Researcher: The target is the phosphocarrier protein HPr from Bacillota: MKQFSVAVNKIEDGILHVRSAGLIMKEASQFASDVKVTKDEKTVNGKDILEWMGLKLAVGDVITVNIEGPDEEAAADSFEVFLNRQFS

The starting design is an antibody Fv, numbered sequentially along each chain: VH: EVQLVQSGAEVKKPGESLKISCKGSGYTSTDKFIGWVRQMPGKGLEWMGIIYPDDSDIRYSPSFQGQVTISADKSISTAYLQWSSLKASDTAMYYCARQEILRGASSTLAYWGQGTLVTVSS VL: QSVLTQPPSVSGAPGQRVTISCTGSSSINLGGVKVHWYQQLPGTAPKLLIYGNNNRPSGVPDRFSGSKSGTSASLAITGLQSEDEADYYCQSDDINLAVKVFGGGTKLTVL

Predicted starting complex, target first:
């Protein structure tokens, strides 16, 4: 299992919109590994757009990402870079 | 063992209110999304919406927004589907289902309740 | 109307192979999203049959298989048996609305 944290420093209009959640979900969906995303105590499936929307992610939030599976090392490296680009 | 047990069949008249339930057991209850699915007589499955019971975060299909109310009582591991004023066109089987994360996929409806038949007729 | 199109019915003889298609409409593109399949036996609740395009849950026979190519998904059933007579639904995500959607369903008849 690989784990990293991402701070949300910037989001268009201050909250995560469906368009951005869709891009993030599609990126996560390319990995064979499971992608779990936690804000506070709520853990969601990073491959499910509906569950991403349920985090109600906004500037100032911090998320913890857990990646577990056959490609977890490469997926964690790639997804951390991607998410930091999305949120900075 | 994960089980979803729904309330019994209902026979109602147009204009009446109704609240049906879906009680979960065999899991640590409030951290799983519960969905509702309609199946009209002789028709296919329709995704109605979903709730995260722990914080009552709800998302409706556009076709059902404003037509029904989804809610939950996390203290008793129960989700609800509610109408303020039933129509004859609400006659259907209603299923609840729990989402699961299965390896490498978006969340699936892996566990289903037995269904609640709602009949609305004059 | 369903944004995921399935044939209304398919049929086959025992032992044969059948396929059931699931195609996105102009408003929904299956590229980049996962497709799941559900079996509904007569008078019962649906059950998960295939998840993540091509994976079988425990207890599902290997004669059931799924695939996805571009904007189309397919469920294949080989060695067709009378107990396979059921309704089959594909399900995926509408990423423009952030909701889940079912296909219209396919009735499989075993002759």
């Amino acid at each position: 299992m690989k784990q990293f944290s991402v701070a949300v420093n910037k989001i268009e209009d201050g909250i995560l919109h469906v368009r951005s959640a869709g891009l993030i979900m599609k990126e996560a969906s390319q990995f064979a590994s499971d992608v779990k995303v936690t804000k506070d105590e709520k853990t969601v499936n990073g491959k499910d757009i509906l569950e991403w929307m349920g985090l109600k992610l906004a500037v100032g939030d911090v998320i913890t990402v857990n990646i577990e599976g056959p490609d977890e090392e490469a997926a964690a490296d790639s997804f951390e870079v991607f998410l930091n680009r999305q949120f900075s | 063992e994960v089980q979803l047990v729904q309330s019994g069949a209902e026979v109602k008249k147009p204009g009446e209110s109704l609240k049906i339930s879906c009680k979960g057991s065999g899991y640590t209850s409030t951290d799983k999304f519960i969905g509702w699915v309609r199946q009209m007589p002789g028709k296919g499955l329709e995704w109605m919406g979903i709730i995260y019971p722990d914080d009552s975060d709800i998302r409706y299909s556009p076709s059902f927004q404003g037509q029904v109310t989804i809610s939950a009582d996390k203290s008793i591991s129960t989700a609800y589907l509610q109408w303020s004023s039933l129509k004859a066109s609400d006659t259907a089987m209603y299923y609840c289902a729990r989402q699961e994360i299965l390896r490498g996929a978006s969340s699936t409806l892996a566990y289903w309740g037995q269904g609640t038949l709602v009949t609305v007729s004059s | 109307q369903s944004v995921l199109t399935q044939p209304p019915s398919v049929s086959g003889a025992p032992g044969q192979r059948v396929t059931i298609s699931c195609t996105g409409s102009s408003s929904i593109n299956l590229g980049g999203v996962k497709v799941h399949w559900y079996q509904q036996l007569p008078g019962t609740a649906p059950k998960l049959l295939i998840y993540g395009n091509n994976n079988r849950p425990s207890g599902v026979p290997d004669r059931f298989s799924g695939s996805k190519s571009g904007t189309s998904a397919s469920l294949a059933i080989t060695g067709l048996q009378s107990e396979d007579e059921a309704d089959y639904y594909c399900q995926s995500d509408d990423i423009n609305l952030a909701v889940k959607v079912f296909g219209g369903g396919t009735k499989l008849t075993v002759l």

How does it sit?

Modeller: All structures and binding effects here are computed predictions, with no experimental measurement behind them. Heavy-chain F33, W47, I50 and R59 surround the target's helical L50, while heavy-chain D55 and D57 pair with target lysines. CDR-H3 runs along target D34, K36, N45, D48 and E51, and CDR-L3 covers target V18 and I49.

Researcher: What do heavy-chain R103K and A105D do in CDR-H3?

Modeller: Together they are predicted to impair binding severely. The arginine forms a salt bridge with target D34 and a hydrogen bond to the E68 backbone, while the alanine's backbone bonds to target N45. The mutant has no reliable pose. Lysine may miss arginine's contacts, or target D34 may repel the new aspartate.

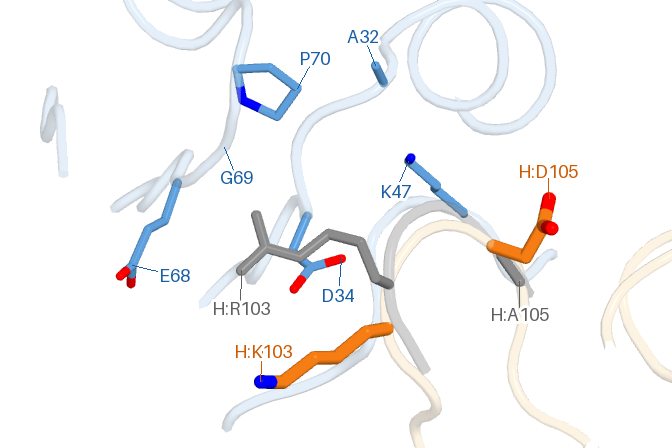
Heavy-chain R103K and A105D near target D34, K47 and E68, with old side chains gray, new ones orange and target residues blue. Each close-up shows one of several predicted models, with close polar atoms joined by dashes; some don't hold up in repeat predictions, and the text doesn't count them.

Researcher: And heavy-chain Q99Y with light-chain I95K?

Modeller: This pair is predicted to diminish binding sharply. The CDR-H3 glutamine hydrogen-bonds to target E51, and the CDR-L3 isoleucine rests against target I49. The mutant cannot be placed with confidence, so crowding by tyrosine and charge on a hydrophobic patch are only possible causes.

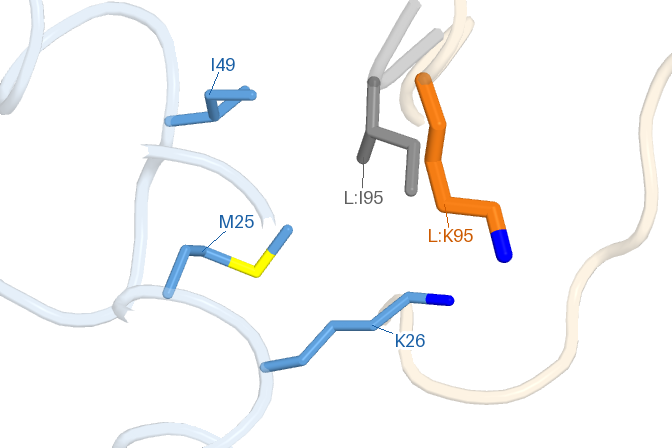
Light-chain I95K, overlaid on the earlier design's pose, with target M25, K26 and I49.

Researcher: What about light-chain N29L in CDR-L1?

Modeller: It is predicted to impair binding greatly. Neither side chain touches the target consistently, yet heavy-chain I50 and R59 lose contact with target L50. The effect may be indirect; local contacts don't explain it.

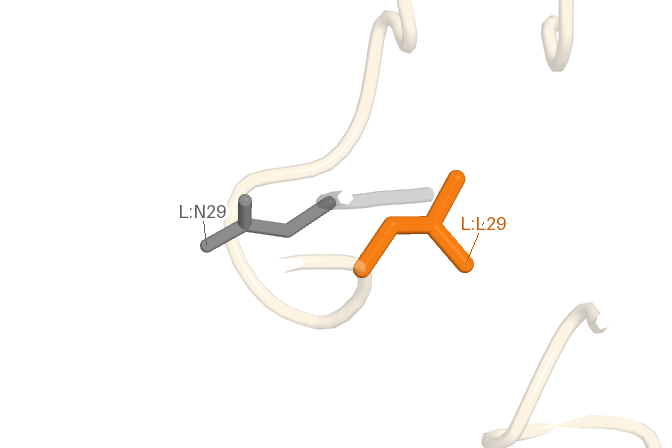
Light-chain N29L, with the old binder overlaid on the new pose and no target residue near enough to draw.

Researcher: How do heavy-chain F33Y and S106T fare?

Modeller: They are predicted to improve binding, and both enter the working design. In CDR-H1, tyrosine keeps the ring against target L50 and E51, leaves V44 and adds a hydrogen bond to K42. In CDR-H3, threonine touches target K47 where serine touches D48. A hydroxyl plausibly suits the nearby lysine, but the credit cannot be divided.

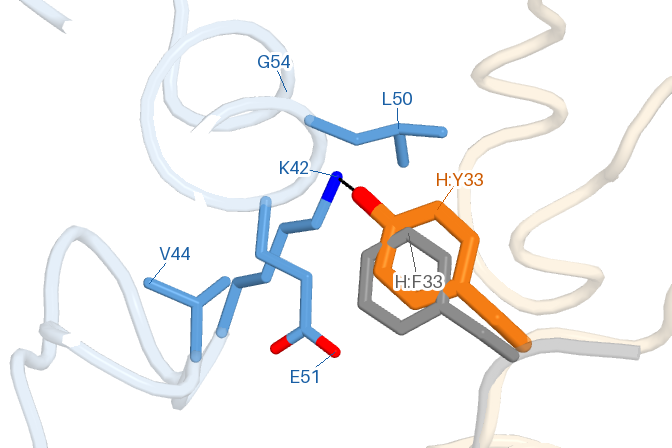
Heavy-chain F33Y among target K42, V44, L50 and E51.

Researcher: What happens with heavy-chain D57L and R59F in CDR-H2?

Modeller: They are predicted to diminish binding greatly. The aspartate forms salt bridges with target K42 and K56, and the arginine lies against target L50. No dependable pose emerges. Leucine cannot pair with lysines, a plausible cost, though the phenylalanine may contribute.

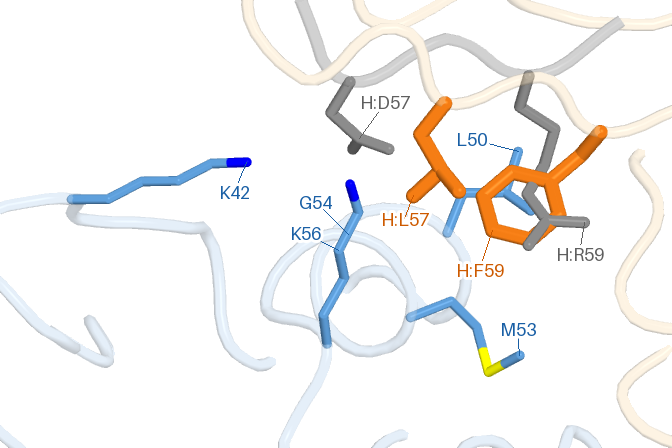
Heavy-chain D57L and R59F with target K42, L50, M53 and K56.

Researcher: And heavy-chain D55W, in the same loop?

Modeller: That substitution is predicted to impair binding severely. Aspartate nestles against target K42 and pairs with its charge, whereas the mutant's placement is uncertain. Tryptophan removes the charge and may also be too bulky.

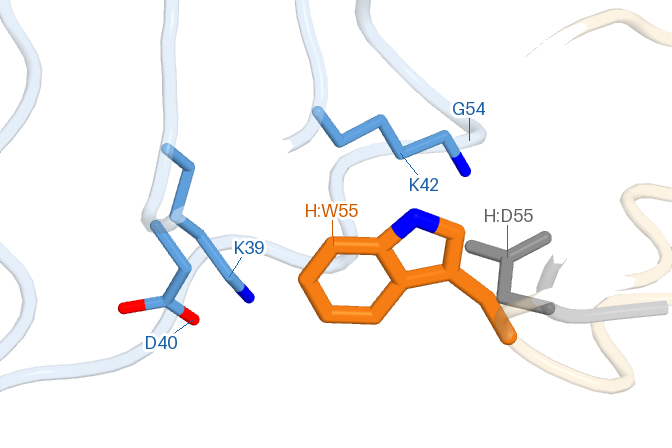
Heavy-chain D55W near target K39, D40 and K42.

Researcher: What of heavy-chain Y52E with R59V?

Modeller: The prediction is sharply diminished binding. These CDR-H2 residues normally lean on target K42 and L50, respectively, and the mutant has no trustworthy pose. Both replacements are smaller, so lost packing could outweigh any attraction between glutamate and lysine.

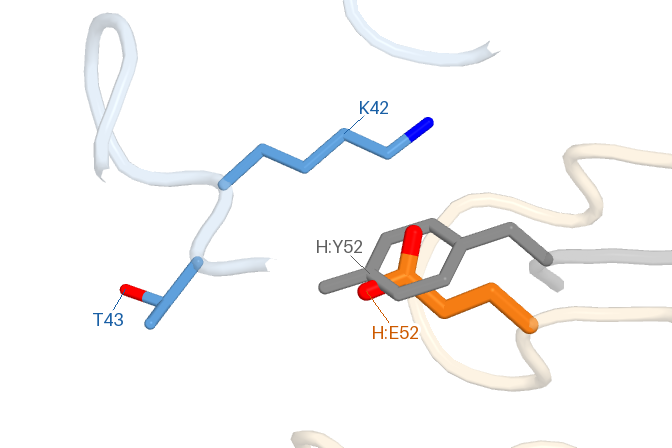
Heavy-chain Y52E beside target K42 and T43.

Researcher: Suppose heavy-chain Y33F is combined with D57E?

Modeller: That is predicted to impair binding greatly, and the new contacts are uncertain. Phenylalanine lacks the hydroxyl that bonds to target K42, while glutamate lengthens the acid serving target K42 and K56. The starting design accommodates this phenylalanine, which suggests the acid's reach matters, but that substitution isn't isolated.

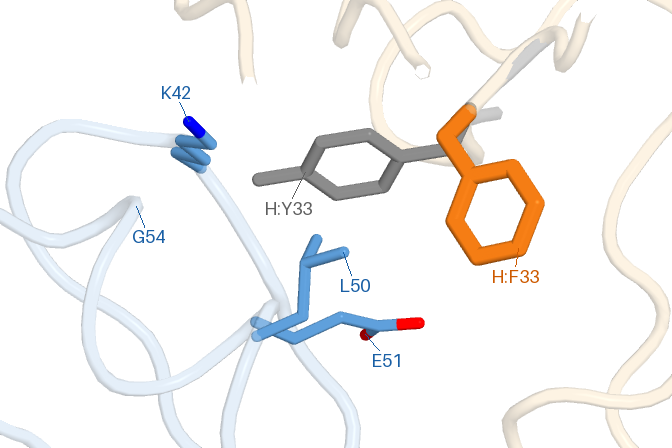
Heavy-chain Y33F, overlaid on the earlier design's pose, with target K42, L50 and E51.

Researcher: How about heavy-chain D55N and S107F?

Modeller: Binding is predicted to diminish steeply. Asparagine cannot keep the salt bridge to target K42. The CDR-H3 serine hydrogen-bonds to target N45 and E51, and through its backbone to D48, a polar niche that probably suits phenylalanine poorly. No convincing pose appears, and either substitution could be responsible.

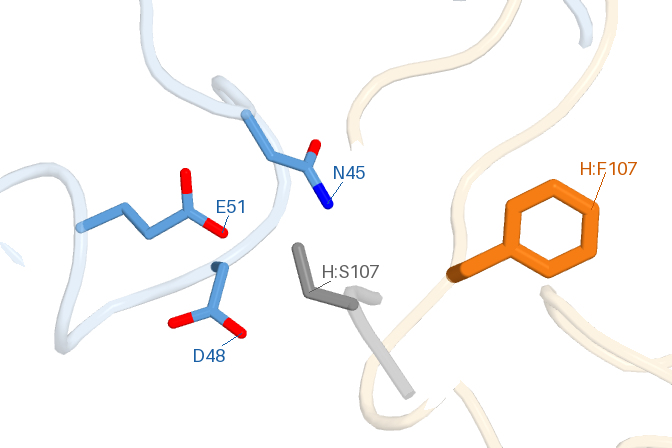
Heavy-chain S107F with target N45, D48 and E51.

Researcher: What does heavy-chain A105Q do?

Modeller: It is predicted to boost binding and joins the working design. Its backbone bond to target N45 persists, and heavy-chain G104 gains a backbone bond to target K47. Meanwhile, heavy-chain R103 and S107 lose packing against target D34 and D48, respectively. Glutamine adds no contact itself, so the benefit may come from CDR-H3 settling differently.

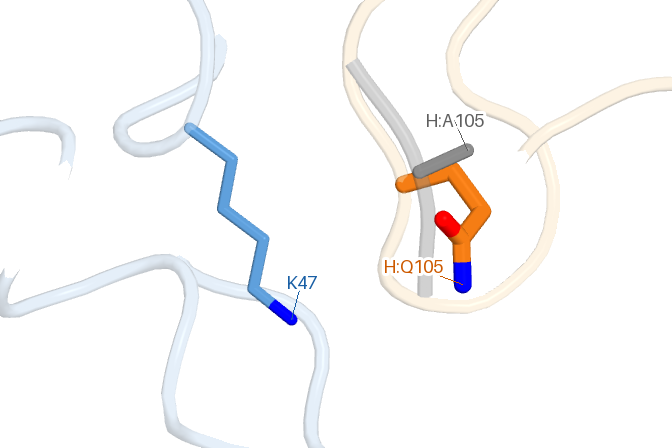
Heavy-chain A105Q near target K47.

Researcher: And heavy-chain R59M?

Modeller: This mutant is predicted to impair binding. In the working design, arginine reaches target L50 and M53, while methionine reaches only L50. Heavy-chain Y33 also leaves target L50, although heavy-chain S107 regains packing with target D48. Thinner coverage of the helix may be the cost.

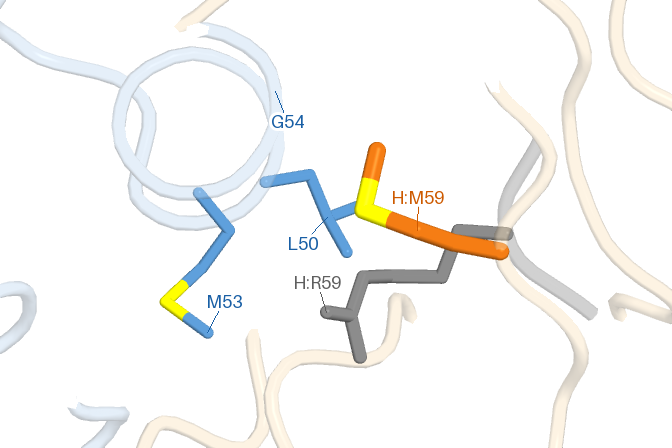
Heavy-chain R59M with target L50, M53 and G54.

Researcher: What about light-chain N96P in CDR-L3?

Modeller: It is predicted to diminish binding. Either residue only grazes target V18. Heavy-chain Q105 gains contacts with target D34 and V35, but heavy-chain Y33 and W47 come off target L50, and the tyrosine loses its bond to target K42. Proline's rigid backbone may shift how the Fv sits.

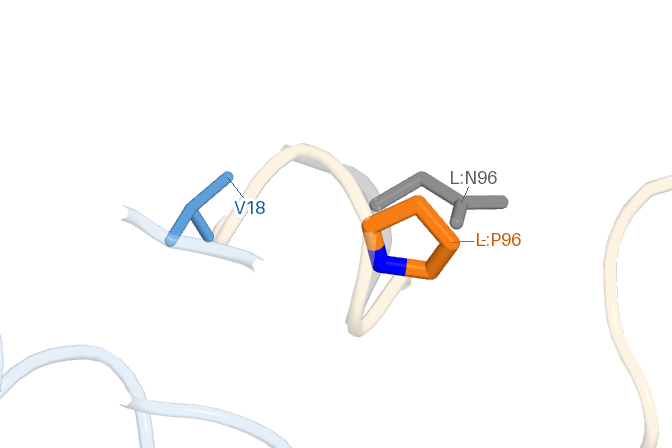
Light-chain N96P beside target V18.

Researcher: How does heavy-chain D55A fare?

Modeller: Alanine is predicted to impair binding. The salt bridge and packing with target K42 vanish. Heavy-chain Y33, W47 and I50 also lose target L50, and new contacts there from heavy-chain R59 and light-chain D93 apparently don't compensate. Since a small replacement also costs, the charge probably matters.

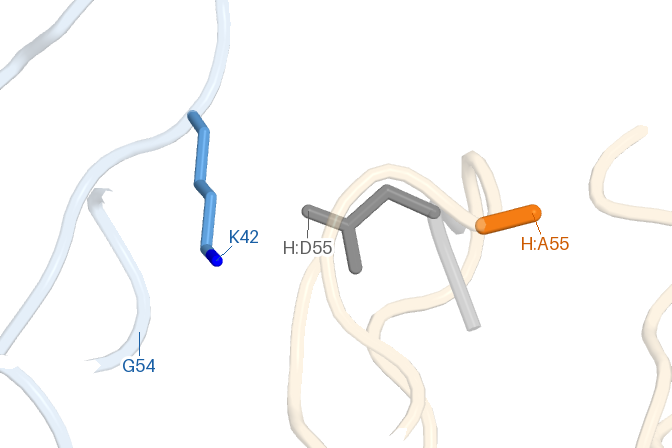
Heavy-chain D55A near target K42 and G54.

Researcher: And heavy-chain Y52F?

Modeller: Binding is predicted to diminish. Both rings lie against target K42, and heavy-chain S107 even gains packing with target D48. The hydroxyl seems useful, but the contacts don't show why.

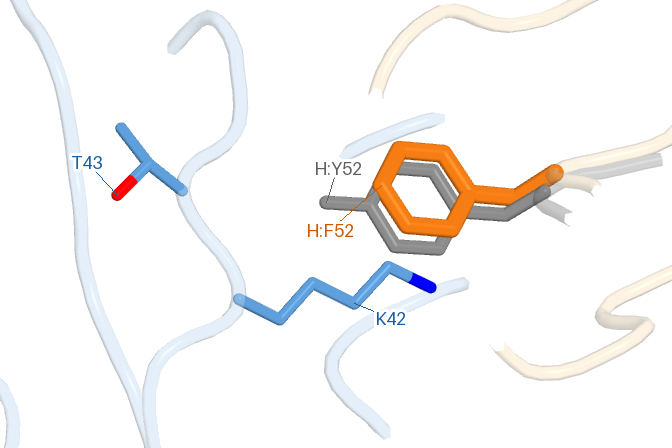
Heavy-chain Y52F with target K42 and T43.

Researcher: What happens with heavy-chain I101M in CDR-H3?

Modeller: It is predicted to improve binding and is carried forward. Isoleucine touches target K36 and N45; methionine keeps both and adds D34 and V35. Its longer, unbranched side chain probably lies along that strand more easily.

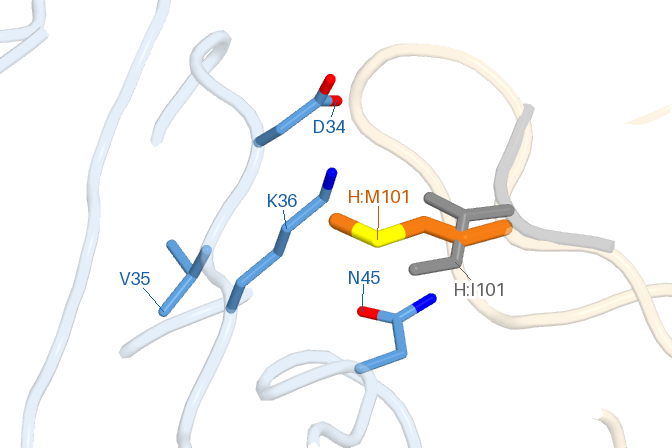
Heavy-chain I101M with target D34, V35, K36 and N45.

Researcher: Which design comes out best overall?

Modeller: The one carrying heavy-chain F33Y, I101M, A105Q and S106T, which together are predicted to boost binding greatly over the start: VH: EVQLVQSGAEVKKPGESLKISCKGSGYTSTDKYIGWVRQMPGKGLEWMGIIYPDDSDIRYSPSFQGQVTISADKSISTAYLQWSSLKASDTAMYYCARQEMLRGQTSTLAYWGQGTLVTVSS VL: QSVLTQPPSVSGAPGQRVTISCTGSSSINLGGVKVHWYQQLPGTAPKLLIYGNNNRPSGVPDRFSGSKSGTSASLAITGLQSEDEADYYCQSDDINLAVKVFGGGTKLTVL

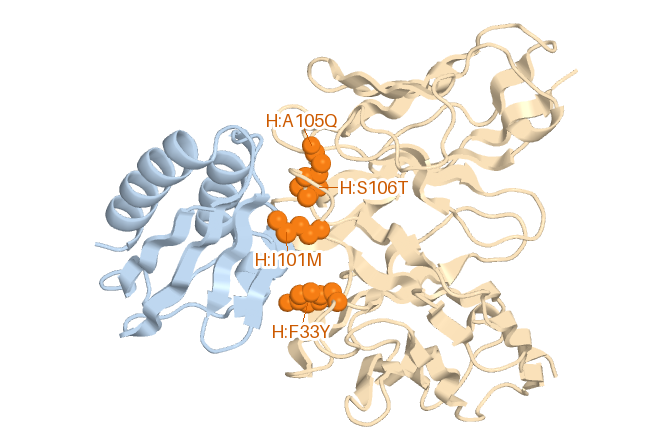
The whole final complex, with the target pale blue, the binder pale orange and side chains that differ from the start as orange spheres.

Researcher: So what does this target want from a binder?

Modeller: The predictions favor acids and tyrosines around target K42: aspartates at heavy-chain 55 and 57, the latter also reaching target K56, and tyrosines at heavy-chain 33 and 52. They favor covering target L50 with heavy-chain Y33, W47, I50 and R59, and target I49 with the hydrophobic light-chain I95 and A98, while light-chain K100 pairs with target D48.

In CDR-H3, they prefer flexible methionine at heavy-chain 101 and glutamine at 105, with polar Q99 and S107 retained for target E51. Heavy-chain T106 is supported only as part of a pair.

They argue against neutralizing the CDR-H2 aspartates and against substitutions, even distant ones, that loosen packing around target L50. Bulky aromatics at heavy-chain 99 or 107 and charge at light-chain 95 or heavy-chain 105 also look risky, though that evidence comes only from double mutants.